The starting design is a 63-residue minibinder that lays a strand and a helix against a bacterial acyl-CoA thioesterase. All structures and binding effects described here are predicted by computation, and none has been measured.

Target sequence: MLVNSVERKIMWGDLDSLGIVFYPRFYEWIDASGHLFFEALGFNLGEVWKQRQICFGLVKTSCEYLAPGRYHQQIRIDTKVAELAAKTVTLDHRIIDAASQALMVQGLEKRICLDVSDSERFHARDIPADIHRALEQSAR

Starting binder sequence: SNFKMIVEIDFEKLKTEEDLEEALKKLEKSFLKAVSKTDDPEDLLGLKQLVKEQAEYIKAYFN

In silico complex, binder last:
Amino acid sequence: MLVNSVERKIMWGDLDSLGIVFYPRFYEWIDASGHLFFEALGFNLGEVWKQRQICFGLVKTSCEYLAPGRYHQQIRIDTKVAELAAKTVTLDHRIIDAASQALMVQGLEKRICLDVSDSERFHARDIPADIHRALEQSAR
Amino acid sequence: SNFKMIVEIDFEKLKTEEDLEEALKKLEKSFLKAVSKTDDPEDLLGLKQLVKEQAEYIKAYFN
Repeated sequence: MLVNSVERKIMWGDLDSLGIVFYPRFYEWIDASGHLFFEALGFNLGEVWKQRQICFGLVKTSCEYLAPGRYHQQIRIDTKVAELAAKTVTLDHRIIDAASQALMVQGLEKRICLDVSDSERFHARDIPADIHRALEQSAR
Repeated sequence: SNFKMIVEIDFEKLKTEEDLEEALKKLEKSFLKAVSKTDDPEDLLGLKQLVKEQAEYIKAYFN
């Protein structure tokens, strides 16, 4: 089972304009960690879009928020495959306080493989065999 | 934990004004459930910020 890990520190730019509880960055961090998971498998999703006319469109997210972020807190974001089908992949993202190891956020992110060769009409398609094999092997 | 809220967003269903209204109602229900489970003022403040930011995100995605 591959778990990709990304570390970051919560800084002032990550806080709400009121300077209190931090929530607005978790979605952005989860999205970035999803892209980095594909990169760990050898696939840059920006290049996949440009060169192969394929993208992984966002279908659904389900996030459980358990603790707020604080200024200067060190966090780790762990990403792994939760479910894999012919056309869809669900990633499990966990945001963890690096000092205490406490779970702060657990998110499931489901994406669907889309043929985007026609900018007016995107269509669901099977995940290409090379990408699907890499995702499948990462889940073992 | 005394701070817990579940937020689900179904992006495929977010197509019409009725869909947006339903998504925001679902978010409000999740907020009220989370509020009913805590009496900690700091948790309540955090939940208020979370629901506000999630509502803004859903609206931005729709538009």

The binder's strand pairs with a target strand: binder M5, V7, I9 and the adjoining loop residue F11 form backbone hydrogen bonds with target Y65, C63, T61 and V59, respectively. Alongside, the binder's second helix sets L50, Q54 and Y57 against a group of target tyrosines, Y23, Y27 and Y65. Salt bridges link binder K4 to target E64 and binder E42 to target R70, while binder E53 lies near a like charge, target D16. Each mutant is built from and compared with the best design so far, called the reference.

The first mutant, I6T/D10V, alters the strand, where I6 rests against target E64 and D10 only grazes target V59 and K60. The result is a large predicted gain, and this becomes the reference. T6 makes little contact, but V10 lies against target K60. Elsewhere, binder I9 now reaches target Y27, and binder Q49 and E53 contact target D16. Valine favors strands far more than aspartate does, so it may steady the pairing, though this mutant cannot separate the two substitutions.

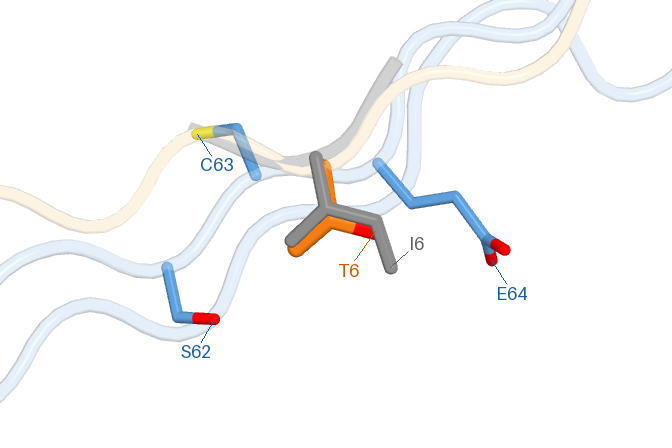
I6T beside target S62, C63 and E64, with the old side chain in gray, the new one in orange and target residues in blue. Here and below, any dashes link polar atoms that lie close in one sampled model; the description keeps to bonds found in a majority of the models.

V7I/F11I changes two of the residues that pair with the target's backbone. The V7 side chain touches target Y65, and F11 spreads across target L58 through T61. This mutant is expected to be a much weaker binder, and it cannot be placed reliably on the target. An extra methyl group may crowd position 7, or isoleucine may cover too little of the surface beneath the F11 ring.

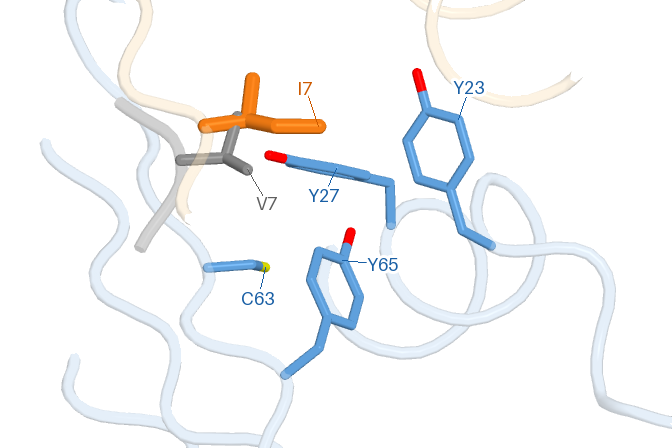
V7I among target Y23, Y27, C63 and Y65.

In M5L/I9T, the original residues bond to the backbones of target Y65 and T61, and I9 also meets target Y27. A large predicted loss follows, with no dependable picture of the complex. Backbone bonds do not require a particular side chain, so altered packing is a likelier cause, perhaps from putting a smaller, polar threonine beside the target ring.

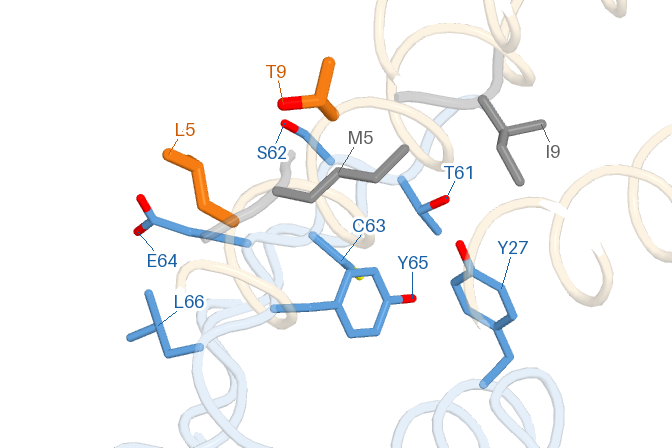
M5L/I9T overlaid on the reference pose, with target Y27 and T61 through L66.

K4G/I9Y replaces the loop lysine that contacts target E64 and L66, along with the isoleucine next to target Y27. Predicted binding falls sharply, and the binder's position becomes uncertain. Glycine gives up the salt bridge and adds flexibility, while tyrosine may be too large for position 9. Either could be responsible.

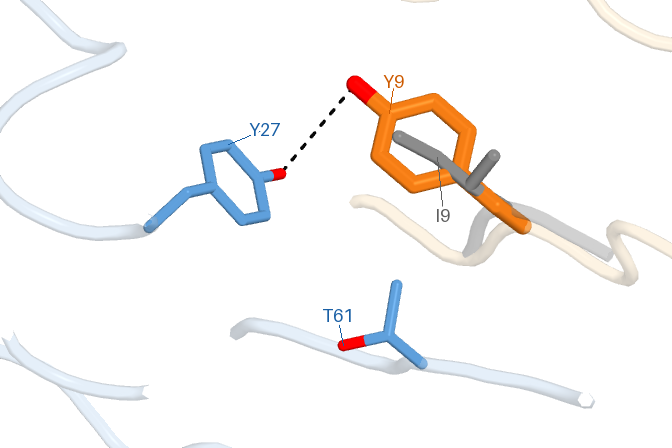
I9Y next to target Y27 and T61.

E8R/E53F exchanges two acidic residues. On the strand, E8 forms a salt bridge with target K60. On the helix, E53 touches target D16, F22 and Y23 and hydrogen-bonds to the Y23 backbone. The predicted loss is large, and no clear binding mode emerges. Any relief of repulsion from target D16 may be outweighed by losing that hydrogen bond or by placing arginine beside a target lysine.

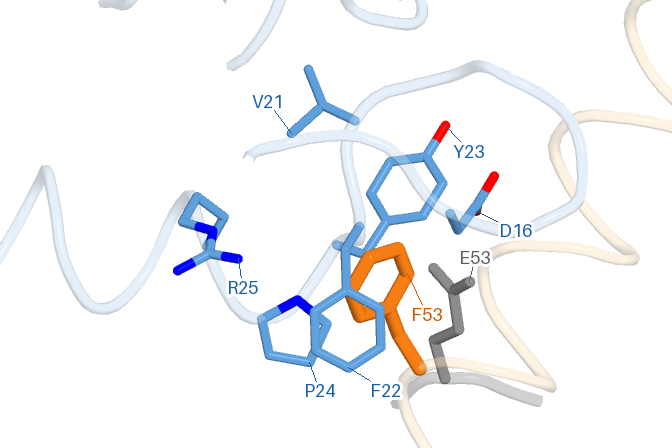
E53F overlaid on the reference pose, near target D16 and V21 through R25.

L45P is a single substitution in the second helix, where leucine leans on target L18. It brings a large predicted loss and leaves the complex poorly defined. Proline lacks the amide hydrogen used in helical bonding, so it may distort the helix as well as remove a hydrophobic contact.

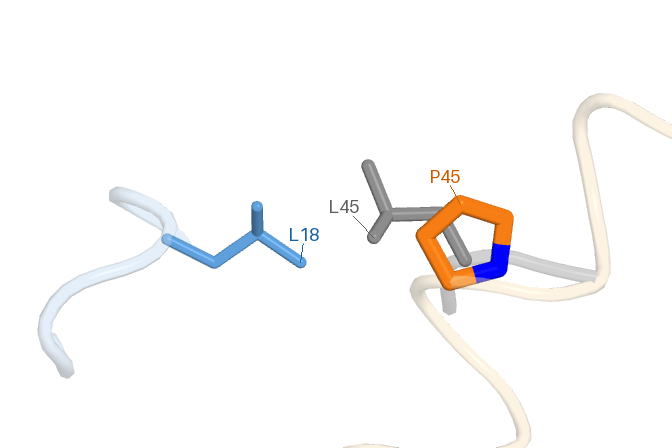
L45P overlaid on the reference pose beside target L18.

K4Y/E53I alters the lysine paired with target E64 and the glutamate bonded to the backbone of target Y23. Much weaker binding is expected, and the new contacts cannot be assigned. Tyrosine cannot keep the salt bridge, nor isoleucine the side-chain hydrogen bond, and their hydrophobic surface apparently does not compensate.

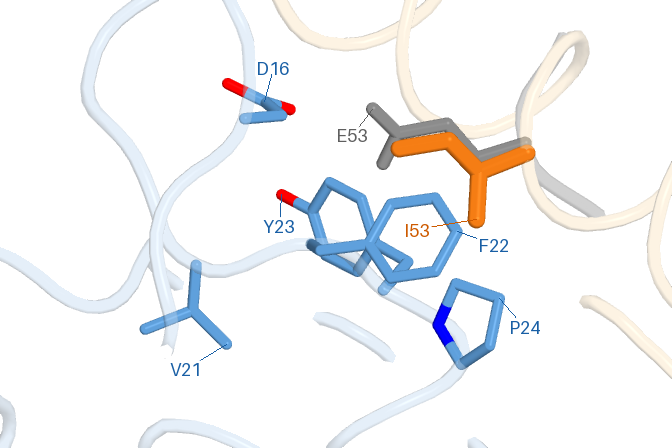
E53I overlaid on the reference pose, with target D16 and V21 through P24.

T6I/L45A restores isoleucine where T6 brushes target S62, C63 and E64, and shortens the leucine that meets target L18. This gives a large predicted loss, without a trustworthy bound structure. Alanine suits a helix, so lost packing is more plausible than distortion at position 45, but the reversion at position 6 could also matter.

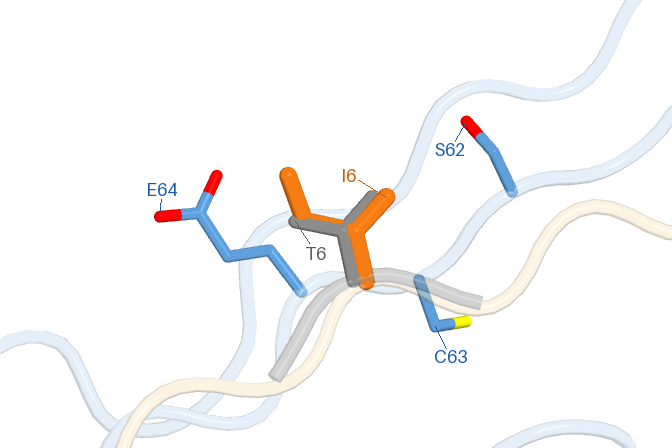
T6I opposite target S62, C63 and E64.

With I9Q/Q49I, strand and helix trade residue types. I9 contacts target Y27, while Q49 hydrogen-bonds to target D16 and touches target L18. The mutant is expected to bind far more weakly and has no well-defined placement. Both changes may be mismatches, as one puts a polar amide at a hydrophobic contact and the other leaves a target carboxylate facing hydrocarbon.

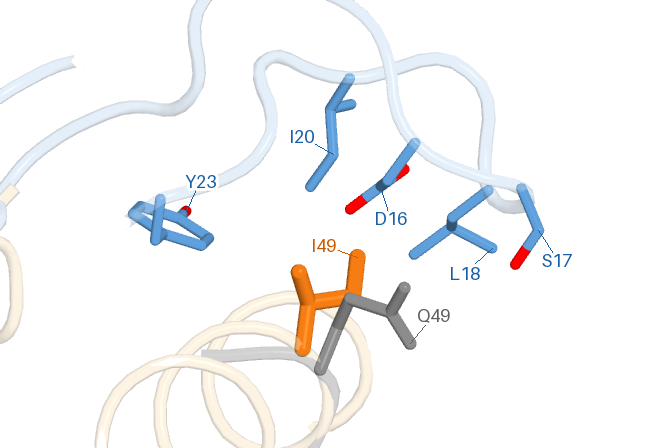
Q49I overlaid on the reference pose, near target D16, S17, L18, I20 and Y23.

Q49F/Y57V acts on the helix alone, at the glutamine bonded to target D16 and the tyrosine lying against target P24 and Y27. The outcome is a large predicted loss, with the geometry unresolved. Phenylalanine cannot replace the hydrogen bond, and valine may be too short to cover what the tyrosine does.

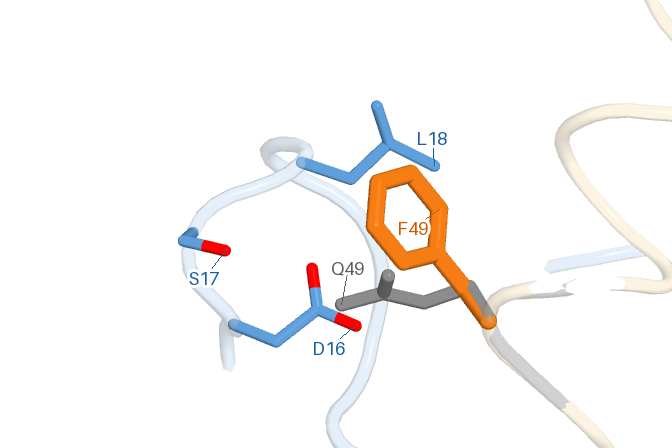
Q49F overlaid on the reference pose beside target D16, S17 and L18.

V7K/E53M replaces the valine against target Y65 and the glutamate near target D16, F22 and Y23. Predicted binding drops steeply, and no reliable contacts can be read. Lysine may bring a charge into a tightly packed spot. Methionine, like phenylalanine and isoleucine at position 53, probably forfeits the hydrogen bond to the target backbone.

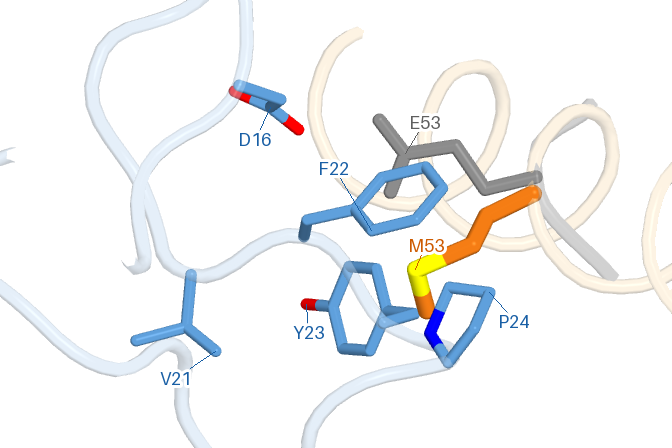
E53M overlaid on the reference pose, facing target D16 and V21 through P24.

E12F/Q49F introduces rings where loop residue E12 touches target V59 and helix residue Q49 meets target D16 and L18. It is expected to be a far weaker binder, and its orientation is unclear. This fits a preference for a hydrogen-bond donor at position 49, although the loop substitution might be enough to cause the loss.

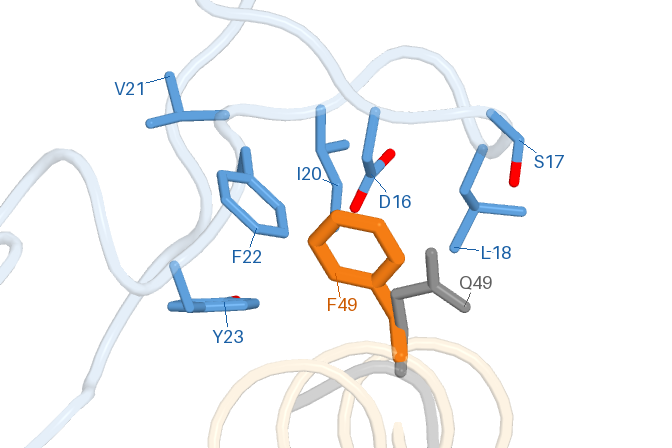
Q49F overlaid on the reference pose, with target D16 through L18 and I20 through Y23.

E12W changes only the loop glutamate beside target V59. The predicted loss is large, and the binder finds no convincing placement. That modest original contact does not explain so strong an effect. Since both aromatic replacements appear in losing mutants, this position may tolerate bulk poorly or benefit from its negative charge.

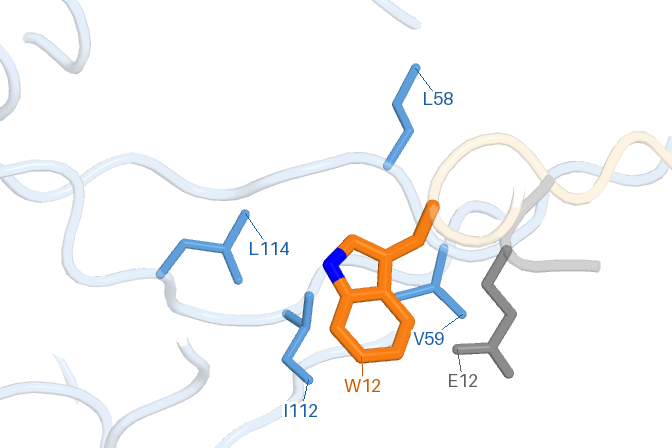
E12W near target L58, V59, I112 and L114.

T6I/Q54M pairs the reversion at the lightly contacting strand position with a change to Q54, which hydrogen-bonds to target Y27 and Y65. A large predicted loss results, and the interface cannot be modelled with confidence. Methionine is similar to glutamine in size but lacks its amide, so lost bonds to the tyrosines are a plausible cause. T6I may contribute too.

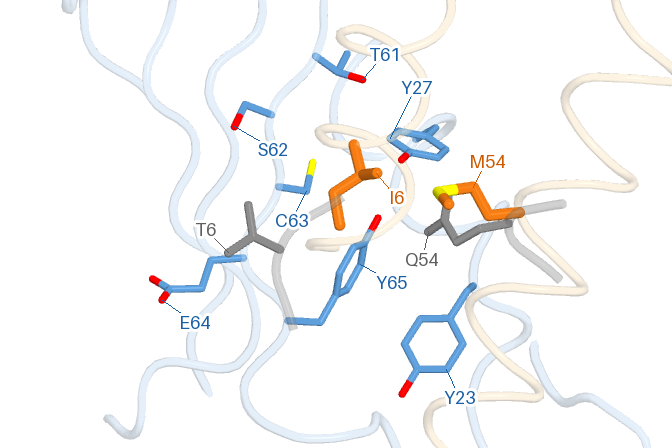
T6I/Q54M overlaid on the reference pose, with target Y23, Y27 and T61 through Y65.

F11Y adds a hydroxyl to the ring that covers target L58, V59, K60 and T61. This mutant is expected to be a stronger binder, and the reference now carries I6T/D10V/F11Y. Y11 retains the packing and the backbone bond to target V59, and adds a hydrogen bond to target T61. The benefit probably comes from gaining a polar partner while keeping the aromatic surface, which isoleucine could not offer.

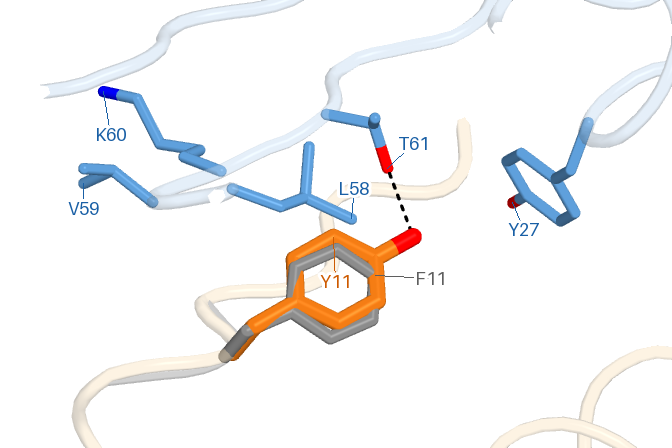
F11Y with target Y27 and L58 through T61.

F3R/L50P replaces two hydrophobic residues. In the binder's first loop, F3 sits against target Y65 and P68, and in the helix, L50 meets target Y23 and Y65. The predicted loss is large, with no credible bound arrangement. Arginine may be a poor substitute for a ring on this surface, and proline may bend the helix where it faces the target tyrosines.

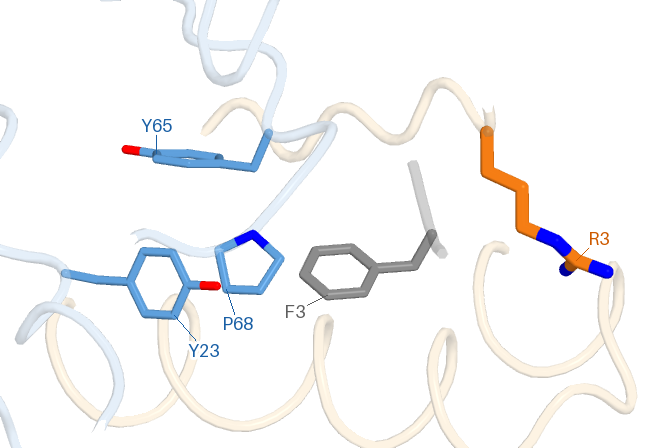
F3R overlaid on the reference pose, near target Y23, Y65 and P68.

V10D returns the starting aspartate to the strand position that contacts target K60. It produces a large predicted loss. D10 merely skims target V59 and forms no salt bridge with target K60. Binder Q49 picks up target I20, but binder E53 loses its packing with target D16 and its bond to target Y23, and binder Y57 parts from target P24. This reversion isolates valine's contribution, and the distant changes suggest that a well-formed strand helps seat the helix.

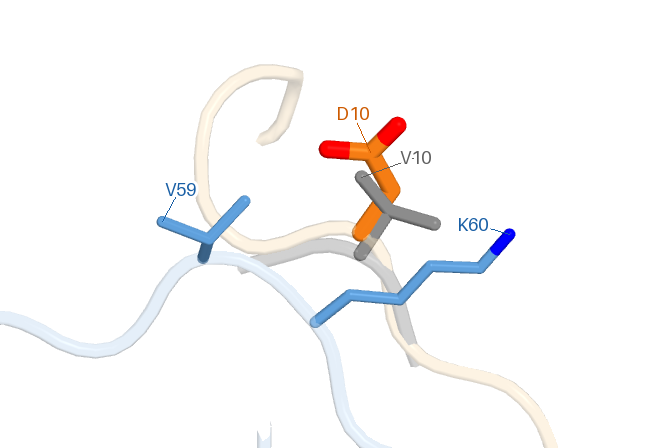
V10D beside target V59 and K60.

E53I/Q54V changes neighboring helix residues, one bonded to the backbone of target Y23 and the other to target Y27 and Y65. Binding is expected to be much weaker, and the complex is too uncertain to interpret. Neither new side chain can hydrogen-bond, and two adjacent beta-branched residues may also destabilize the helix.

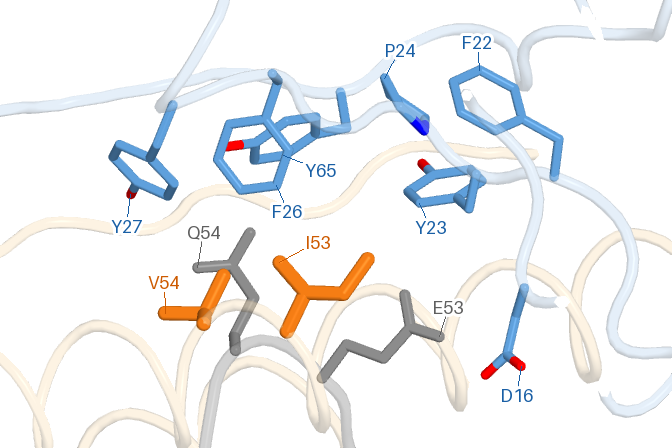
E53I/Q54V with target D16, F22, Y23, P24, Y27 and Y65.

G46I/Q49K alters the helix at a glycine with no consistent target contact and at the glutamine touching target D16 and L18. The result is a predicted gain, and both substitutions join the reference. I46 reaches target I20 and P68. K49 forms a salt bridge with target D16, lies along target S17, L18 and I20, and hydrogen-bonds to the backbone of target V21. Meanwhile, binder L45 leaves target L18, and the packing of binder E53 shifts from target D16 and Y23 to P24. Filling empty space and complementing the target's negative charge may both help, but their shares cannot be separated.

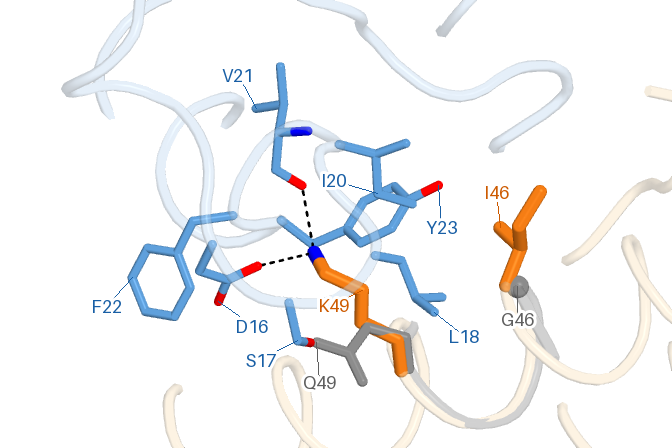
G46I/Q49K with target D16 through L18 and I20 through Y23.

The best design overall is I6T/D10V/F11Y/G46I/Q49K, which shows a large predicted gain over the start and a confidently modelled interface.

Final binder sequence: SNFKMTVEIVYEKLKTEEDLEEALKKLEKSFLKAVSKTDDPEDLLILKKLVKEQAEYIKAYFN

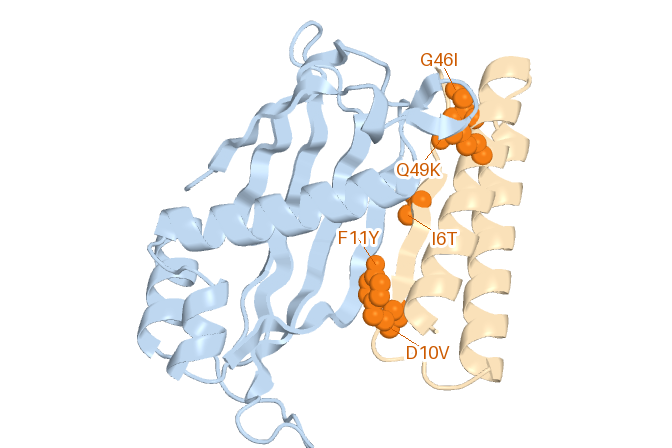
The final complex, with the target in pale blue, the binder in pale orange and side chains that differ from the start as orange spheres.

For this target, the predictions favor a binder that pairs its backbone with target V59 through Y65. On the binder, that segment does best with compact hydrophobic residues at V7 and I9, a strand-forming valine at position 10, and a tyrosine at position 11 that both packs and hydrogen-bonds. Binder K4, E8 and E42 offer opposite charges to target E64, K60 and R70.

The favored helix mixes packing with specific polar contacts. Binder I46, L50 and Y57, joined by F3 from the loop, cover target I20, P24, P68 and the tyrosines. Binder K49 answers the charge of target D16, while binder E53 and Q54 supply hydrogen bonds to the target's backbone and tyrosines.

The clearest things to avoid in the binder, each a large predicted loss by itself, are aspartate at position 10, tryptophan at 12 and proline at 45. The predictions also disfavor every mutant that makes binder position 49, 53 or 54 hydrophobic, although those substitutions always come in pairs and the evidence against each is less direct.